Side-chain replacements in a minibinder against a Myxococcaceae C2H2-type domain protein

The starting design was a 78-residue minibinder, modelled with its third strand paired against an edge strand of a C2H2-type domain-containing protein from Myxococcaceae. All structures and binding effects described here came from prediction, and none was measured.

Target sequence: MPSHDKTRTRPERRRAPAGSTVRLEGLHVSRAAWKRLEALVAQLVRAGIPRAHRSGALDLLVLHPEVAALVLVGGCRISWCATCGAWLPTARDALAHQDEQREHVVQGFLVPPA

Starting binder sequence: LKAEKIYVEAELKEDMTIFEYYDENGNPMYWGAHRKEELLDLDGIVDRLERSYNLKFSKKDREIIKEKQREAVKKALQ

Binder Met29 and Trp31 made backbone hydrogen bonds to target Leu110 and Gly108, while the binder's second helix lay along target residues 103 to 109. Binder Glu11 and Glu20 formed salt bridges with target Arg77, binder Asp15 with target Arg92, and binder Arg35 with target Asp99. Each variant was compared with the baseline, the best design up to that point.

With Asp15→Val/Tyr53→Gln in place, the target was predicted to be engaged far more weakly than by the baseline. No reliable pose emerged. Asp15 had paired with target Arg92, while Tyr53 had rested on target Gln107 and Phe109 and hydrogen-bonded to the Gly108 backbone. Losing either the charge or the ring could have been responsible.

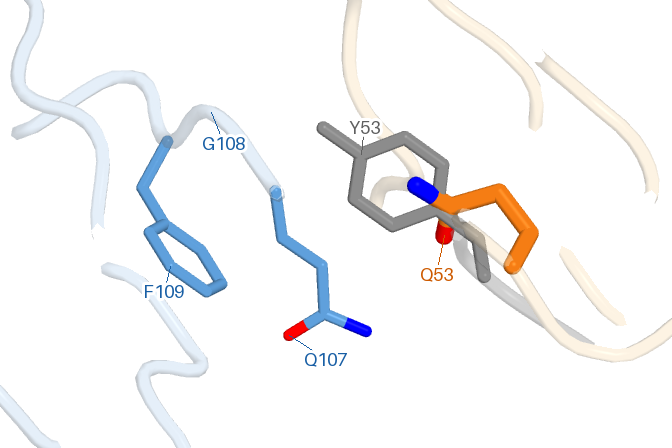
Tyr53→Gln near target Gln107, Gly108 and Phe109, with the old side chain gray, the new one orange and the target's residues blue. Only one of the repeated predictions is pictured each time, with dashes for its possible hydrogen bonds; the text counts only contacts that most of the models share.

The bottom line on Glu11→Trp/Arg48→Asn was much poorer predicted binding, with no dependable placement of the binder. Tryptophan could not reproduce the salt bridge from Glu11 to target Arg77, and asparagine may have been too short to lie against target Gln98 as Arg48 had.

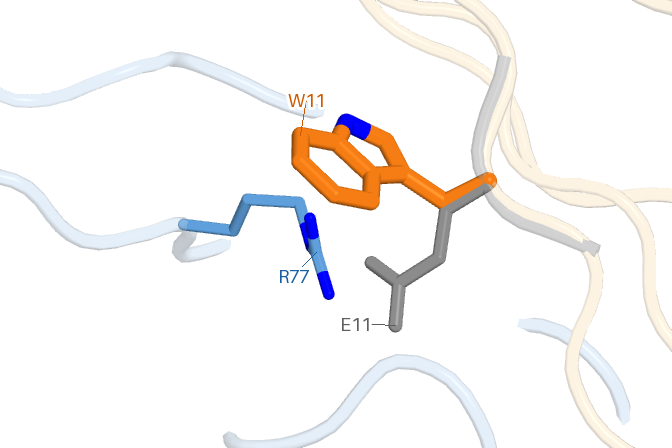
Glu11→Trp beside target Arg77, with the variant superimposed on the earlier pose.

For Ala33→Trp/Ser52→Leu, the computed consequence was a steep fall in binding and an uncertain pose. The backbones of Ala33 and Ser52 had hydrogen-bonded to target Gln98 and Gln107, respectively, and Ser52 had also bonded to the target Val106 backbone. Bulky side chains probably crowded one or both of these close approaches.

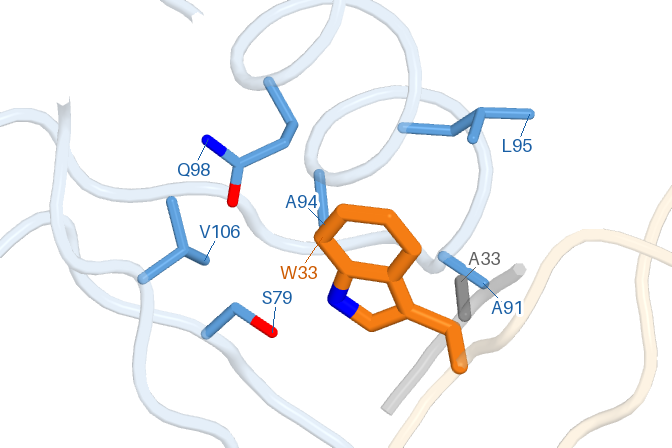
Ala33→Trp among target Ser79, Ala91, Ala94, Leu95, Gln98 and Val106.

Carrying Arg35→Pro/Ser52→Ala, the binder was predicted to engage the target less well than the baseline did. Pro35 still touched target Leu95 but gave up the salt bridge to Asp99. Ala52 kept its backbone bond to target Gln107 and lost the bond to Val106, and binder Arg51 came away from target Val105. The missing charge pair was a plausible cause, though it was not tested alone.

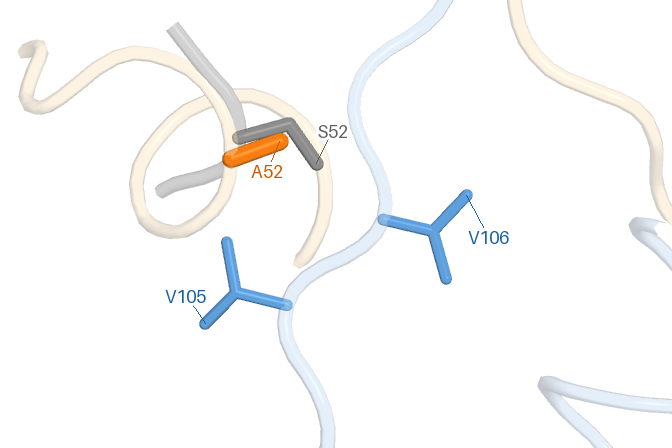
Ser52→Ala next to target Val105 and Val106.

The net result of Trp31→Asp/Ser52→Tyr was far weaker predicted binding, and no convincing complex formed. Trp31 had been wedged among target Arg77, Ile78, Ser79, Ala91 and Gly108 to Leu110. A small, charged aspartate was presumably a poor substitute in that sheltered site, and tyrosine may have been too large for position 52.

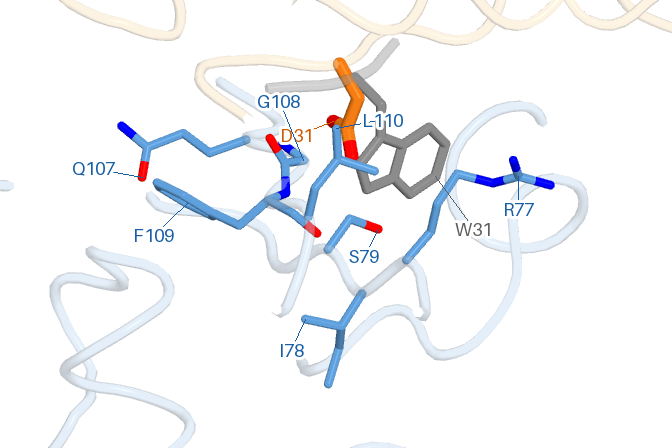
Trp31→Asp overlaid on the earlier pose, with target Arg77 to Ser79 and Gln107 to Leu110.

In the case of Glu11→Asp/Ala33→Lys, modelled binding worsened sharply and the pose was unresolved. Aspartate preserved the charge of Glu11 but had less reach toward target Arg77. Lysine put a long, charged chain where alanine had sat close to the target helix bearing Gln98. Either could have disrupted the fit.

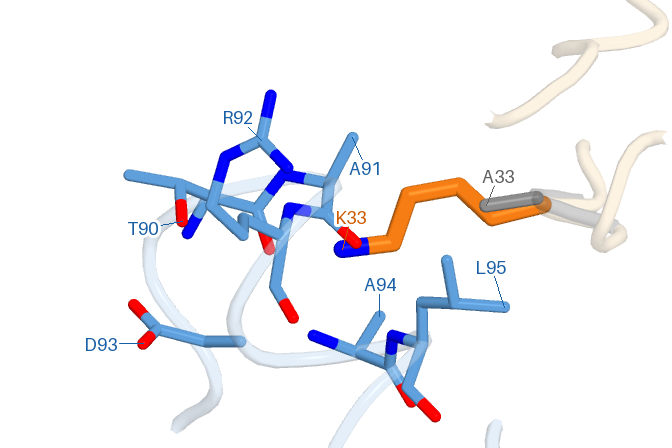
Ala33→Lys placed on the earlier pose, beside target Thr90 to Leu95.

With Ile18→Gln/Pro28→Ser introduced, predicted engagement fell far below the baseline, and the binder could not be positioned reliably. Ile18 had lain against target Arg77 and Ala91, and Pro28 against target Leu110 and Pro112. Both replacements were polar, suggesting that at least one of these sites depended on nonpolar contact.

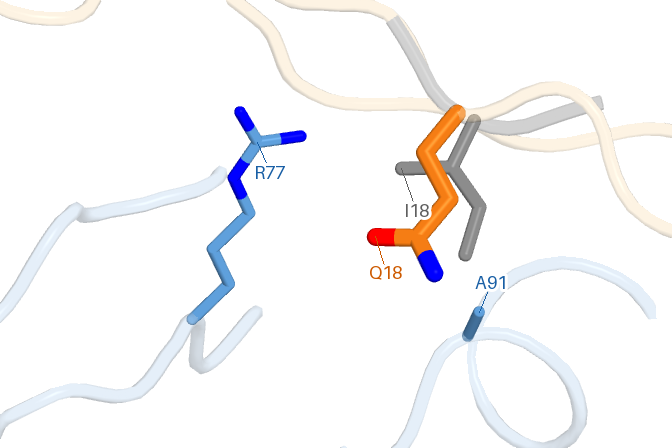
Ile18→Gln near target Arg77 and Ala91.

The bottom line on Ser52→Gly/Tyr53→Phe was essentially unchanged predicted binding. Gly52 retained the backbone bond to target Gln107 without the bond to Val106. Phe53 lost the hydrogen bond to target Gly108 but lay across Gln107, Gly108 and Phe109. Both hydroxyl groups therefore appeared dispensable, at least together. The starting design remained the baseline.

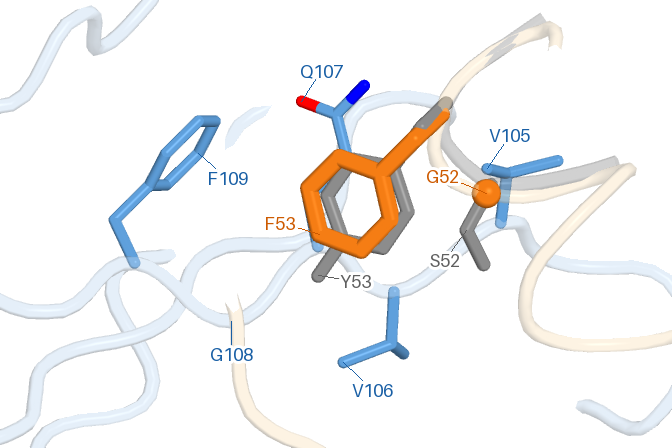
Ser52→Gly/Tyr53→Phe along target Val105 to Phe109.

For Lys13→Ile/Pro28→Gln, the consequence was a large drop in predicted binding. Lys13 had only grazed target Arg77, and Ile13 made no lasting contact. Gln28 exchanged proline's packing against target Leu110 and Pro112 for a hydrogen bond to the Gly108 backbone. Binder Trp31 also lost its hold on target Ile78 and Ser79, suggesting that the central strand had shifted.

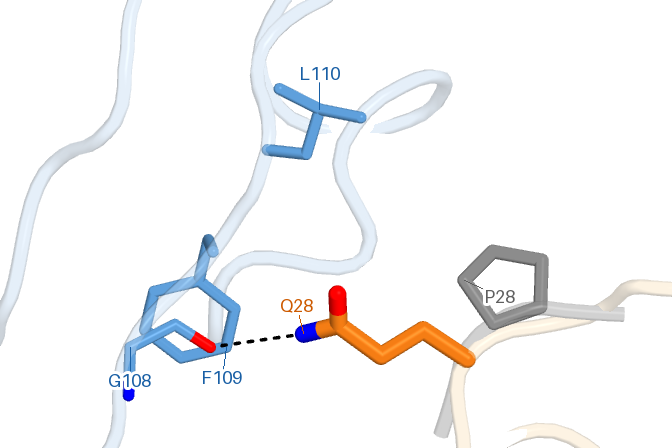
Pro28→Gln near target Gly108, Phe109 and Leu110, with the old binder superimposed on the new pose.

With Tyr30→Trp/Ser52→Ala in place, the target was predicted to be engaged better than by the baseline. Tyr30 had packed against target Phe109, whereas Trp30 only brushed Gly108, Phe109 and Leu110. Ala52 kept the backbone bond to target Gln107 and dropped the bond to Val106. These contacts did not explain the gain, although alanine generally suits a helix better than serine. Both replacements entered the new baseline.

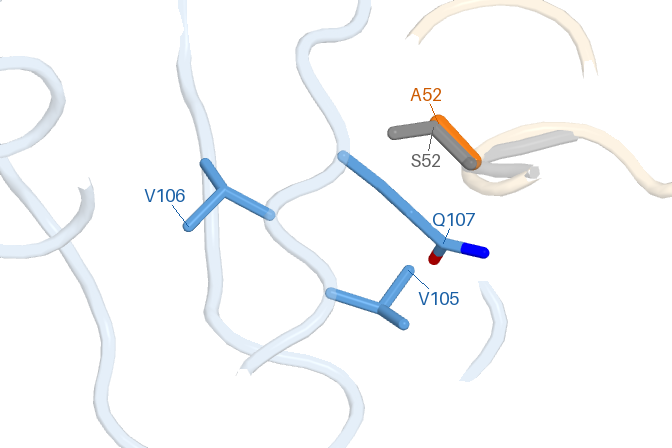
Ser52→Ala alongside target Val105, Val106 and Gln107.

The net effect of Trp31→Ser/Ala33→Thr was far poorer predicted binding. Ser31 preserved the backbone pairing and contact with target Gly108, but the rest of tryptophan's interactions disappeared. Thr33 kept the backbone bond to target Gln98 and added contact with Ala91. Strand pairing seemed unable to make up for the vacated tryptophan site.

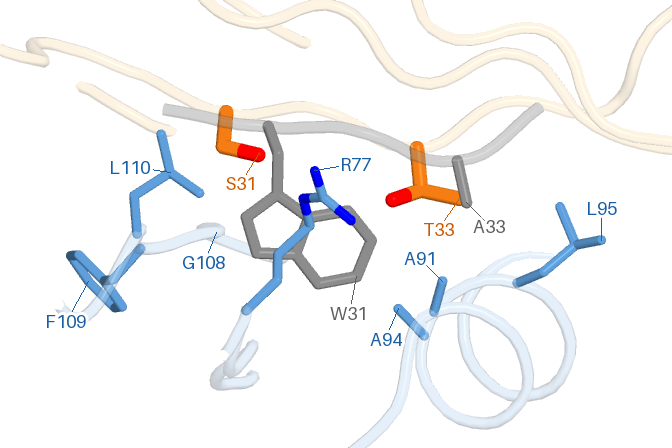
Trp31→Ser/Ala33→Thr facing target Arg77, Ala91, Ala94, Leu95 and Gly108 to Leu110.

As for Glu20→Thr/Trp31→Phe, computed binding declined steeply. Thr20 reduced the salt bridge with target Arg77 to a hydrogen bond and no longer touched Leu110. Phe31 still met target Arg77 and Gly108 to Leu110, but lost Ile78, Ser79, Ala91 and tryptophan's hydrogen bonds. Binder Ile18, Tyr22 and Arg51 also lost contacts. A smaller ring without a hydrogen-bond donor may have been insufficient, though the lost charge could also have contributed.

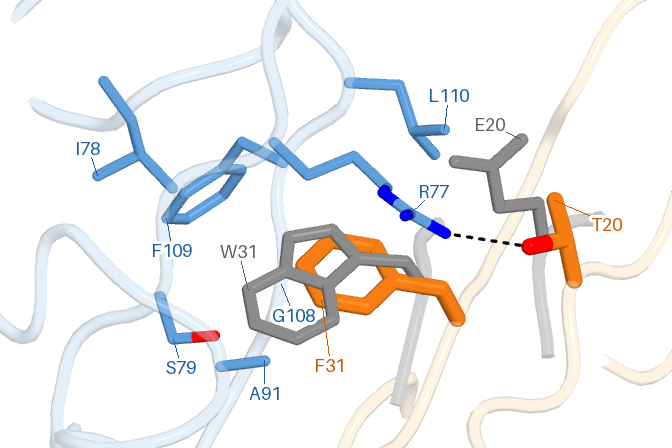
Glu20→Thr/Trp31→Phe with target Arg77 to Ser79, Ala91 and Gly108 to Leu110.

Bearing Glu11→Arg/Asp15→Tyr, the binder was expected to engage the target far less well than the baseline did. No trustworthy pose was found. The replacements removed the acidic partners of target Arg77 and Arg92, and Arg11 would probably have repelled Arg77.

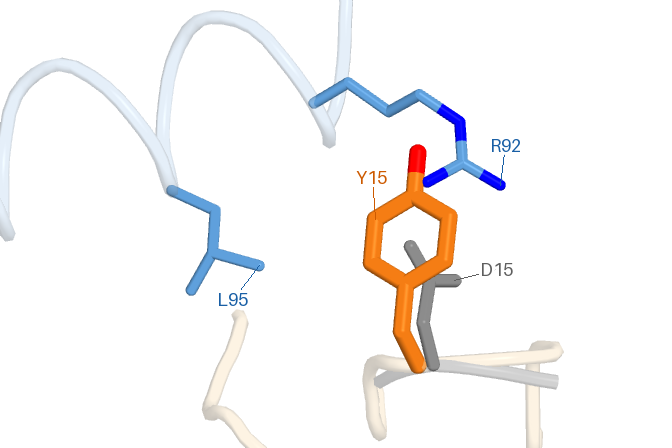
Asp15→Tyr laid over the earlier pose, near target Arg92 and Leu95.

The bottom line on Glu11→Asn/Glu38→Asp was poorer predicted binding. Asn11 made only glancing contact with target Arg77 in place of the salt bridge, and Asp38 lost a marginal contact with target Leu95. Binder Glu20 also slipped off target Leu110. The lost salt bridge was the likelier cause, consistent with the other replacements of Glu11.

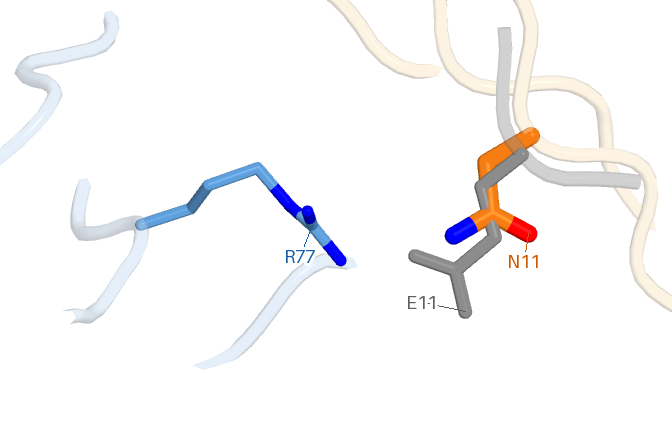
Glu11→Asn beside target Arg77.

For Arg51→Met/Ala52→Gly, the consequence was weaker modelled binding. Met51 rested against target Val105 but lacked arginine's hydrogen bond to the Glu103 backbone. Gly52 maintained the backbone bond to target Gln107. Because glycine had been tolerated here earlier, the loss of arginine was the more likely explanation, although glycine may also have loosened the helix.

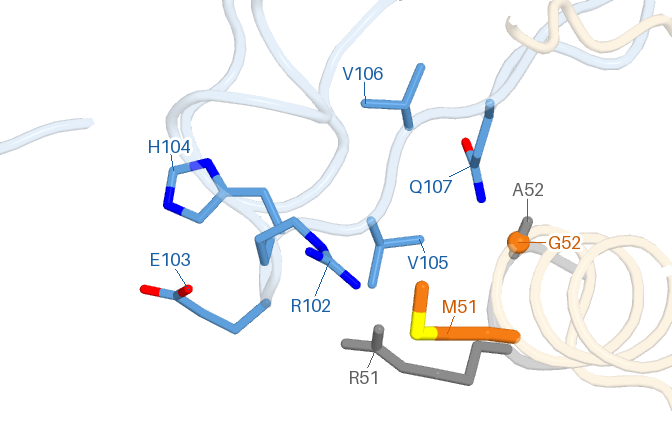
Arg51→Met/Ala52→Gly along target Arg102 to Gln107.

With Gly32→Leu/Ala33→Pro in place, the target was predicted to be engaged better than by the baseline. Gly32 had made no persistent contact, while Leu32 lightly touched target Gln98, Val106 and Gly108. Pro33 retained the backbone bond to target Gln98 and added packing against Ala94, Leu95 and Gln98. Its compact ring may have fitted this helix face as tryptophan, lysine and threonine could not, but neither replacement was tested alone. Both were retained.

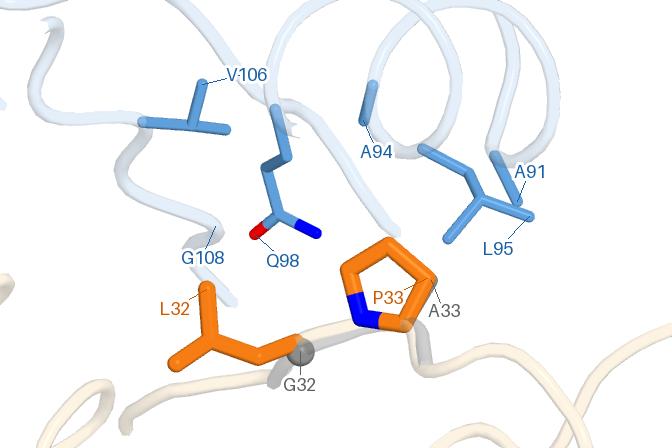
Gly32→Leu/Ala33→Pro near target Ala91, Ala94, Leu95, Gln98, Val106 and Gly108.

The best design overall thus carried Tyr30→Trp/Gly32→Leu/Ala33→Pro/Ser52→Ala. It was predicted to bind far better than the starting design, and its interface was modelled with confidence.

Final binder sequence: LKAEKIYVEAELKEDMTIFEYYDENGNPMWWLPHRKEELLDLDGIVDRLERAYNLKFSKKDREIIKEKQREAVKKALQ

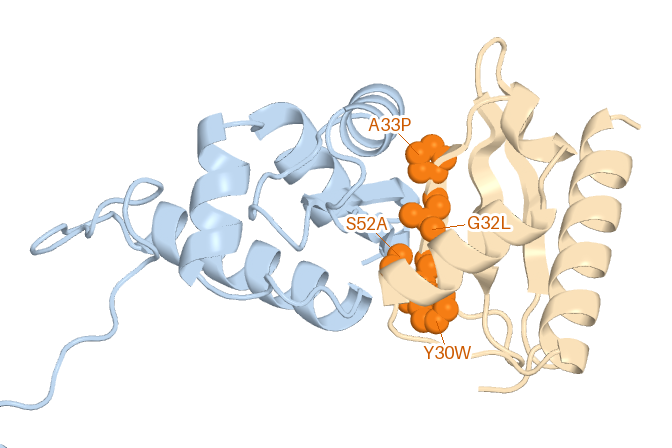
The whole final complex, with the target pale blue, the binder pale orange and the side chains that differ from the start as orange spheres.

The predictions favored a binder strand paired with target Gly108 and Leu110 and anchored by Trp31, which bridged to the target strand bearing Arg77. Around it, they favored binder Glu11 and Glu20 opposite target Arg77, binder Asp15 opposite target Arg92, and binder Arg35 opposite target Asp99. Nonpolar contact came from binder Met16, Ile18, Tyr22, Pro28 and Trp30, and from Leu32 and Pro33 beside the target helix. On the binder's second helix, the preferred pattern was Arg51 reaching the target loop at Glu103, a small residue at 52, and an aromatic ring at 53 against target Phe109.

Because replacements came in pairs, each preference remained an inference. Taken together, the predictions argued against shrinking binder Trp31, shortening Glu11, removing the paired charges, making positions 18 or 28 polar, or placing large side chains at 33 or 52.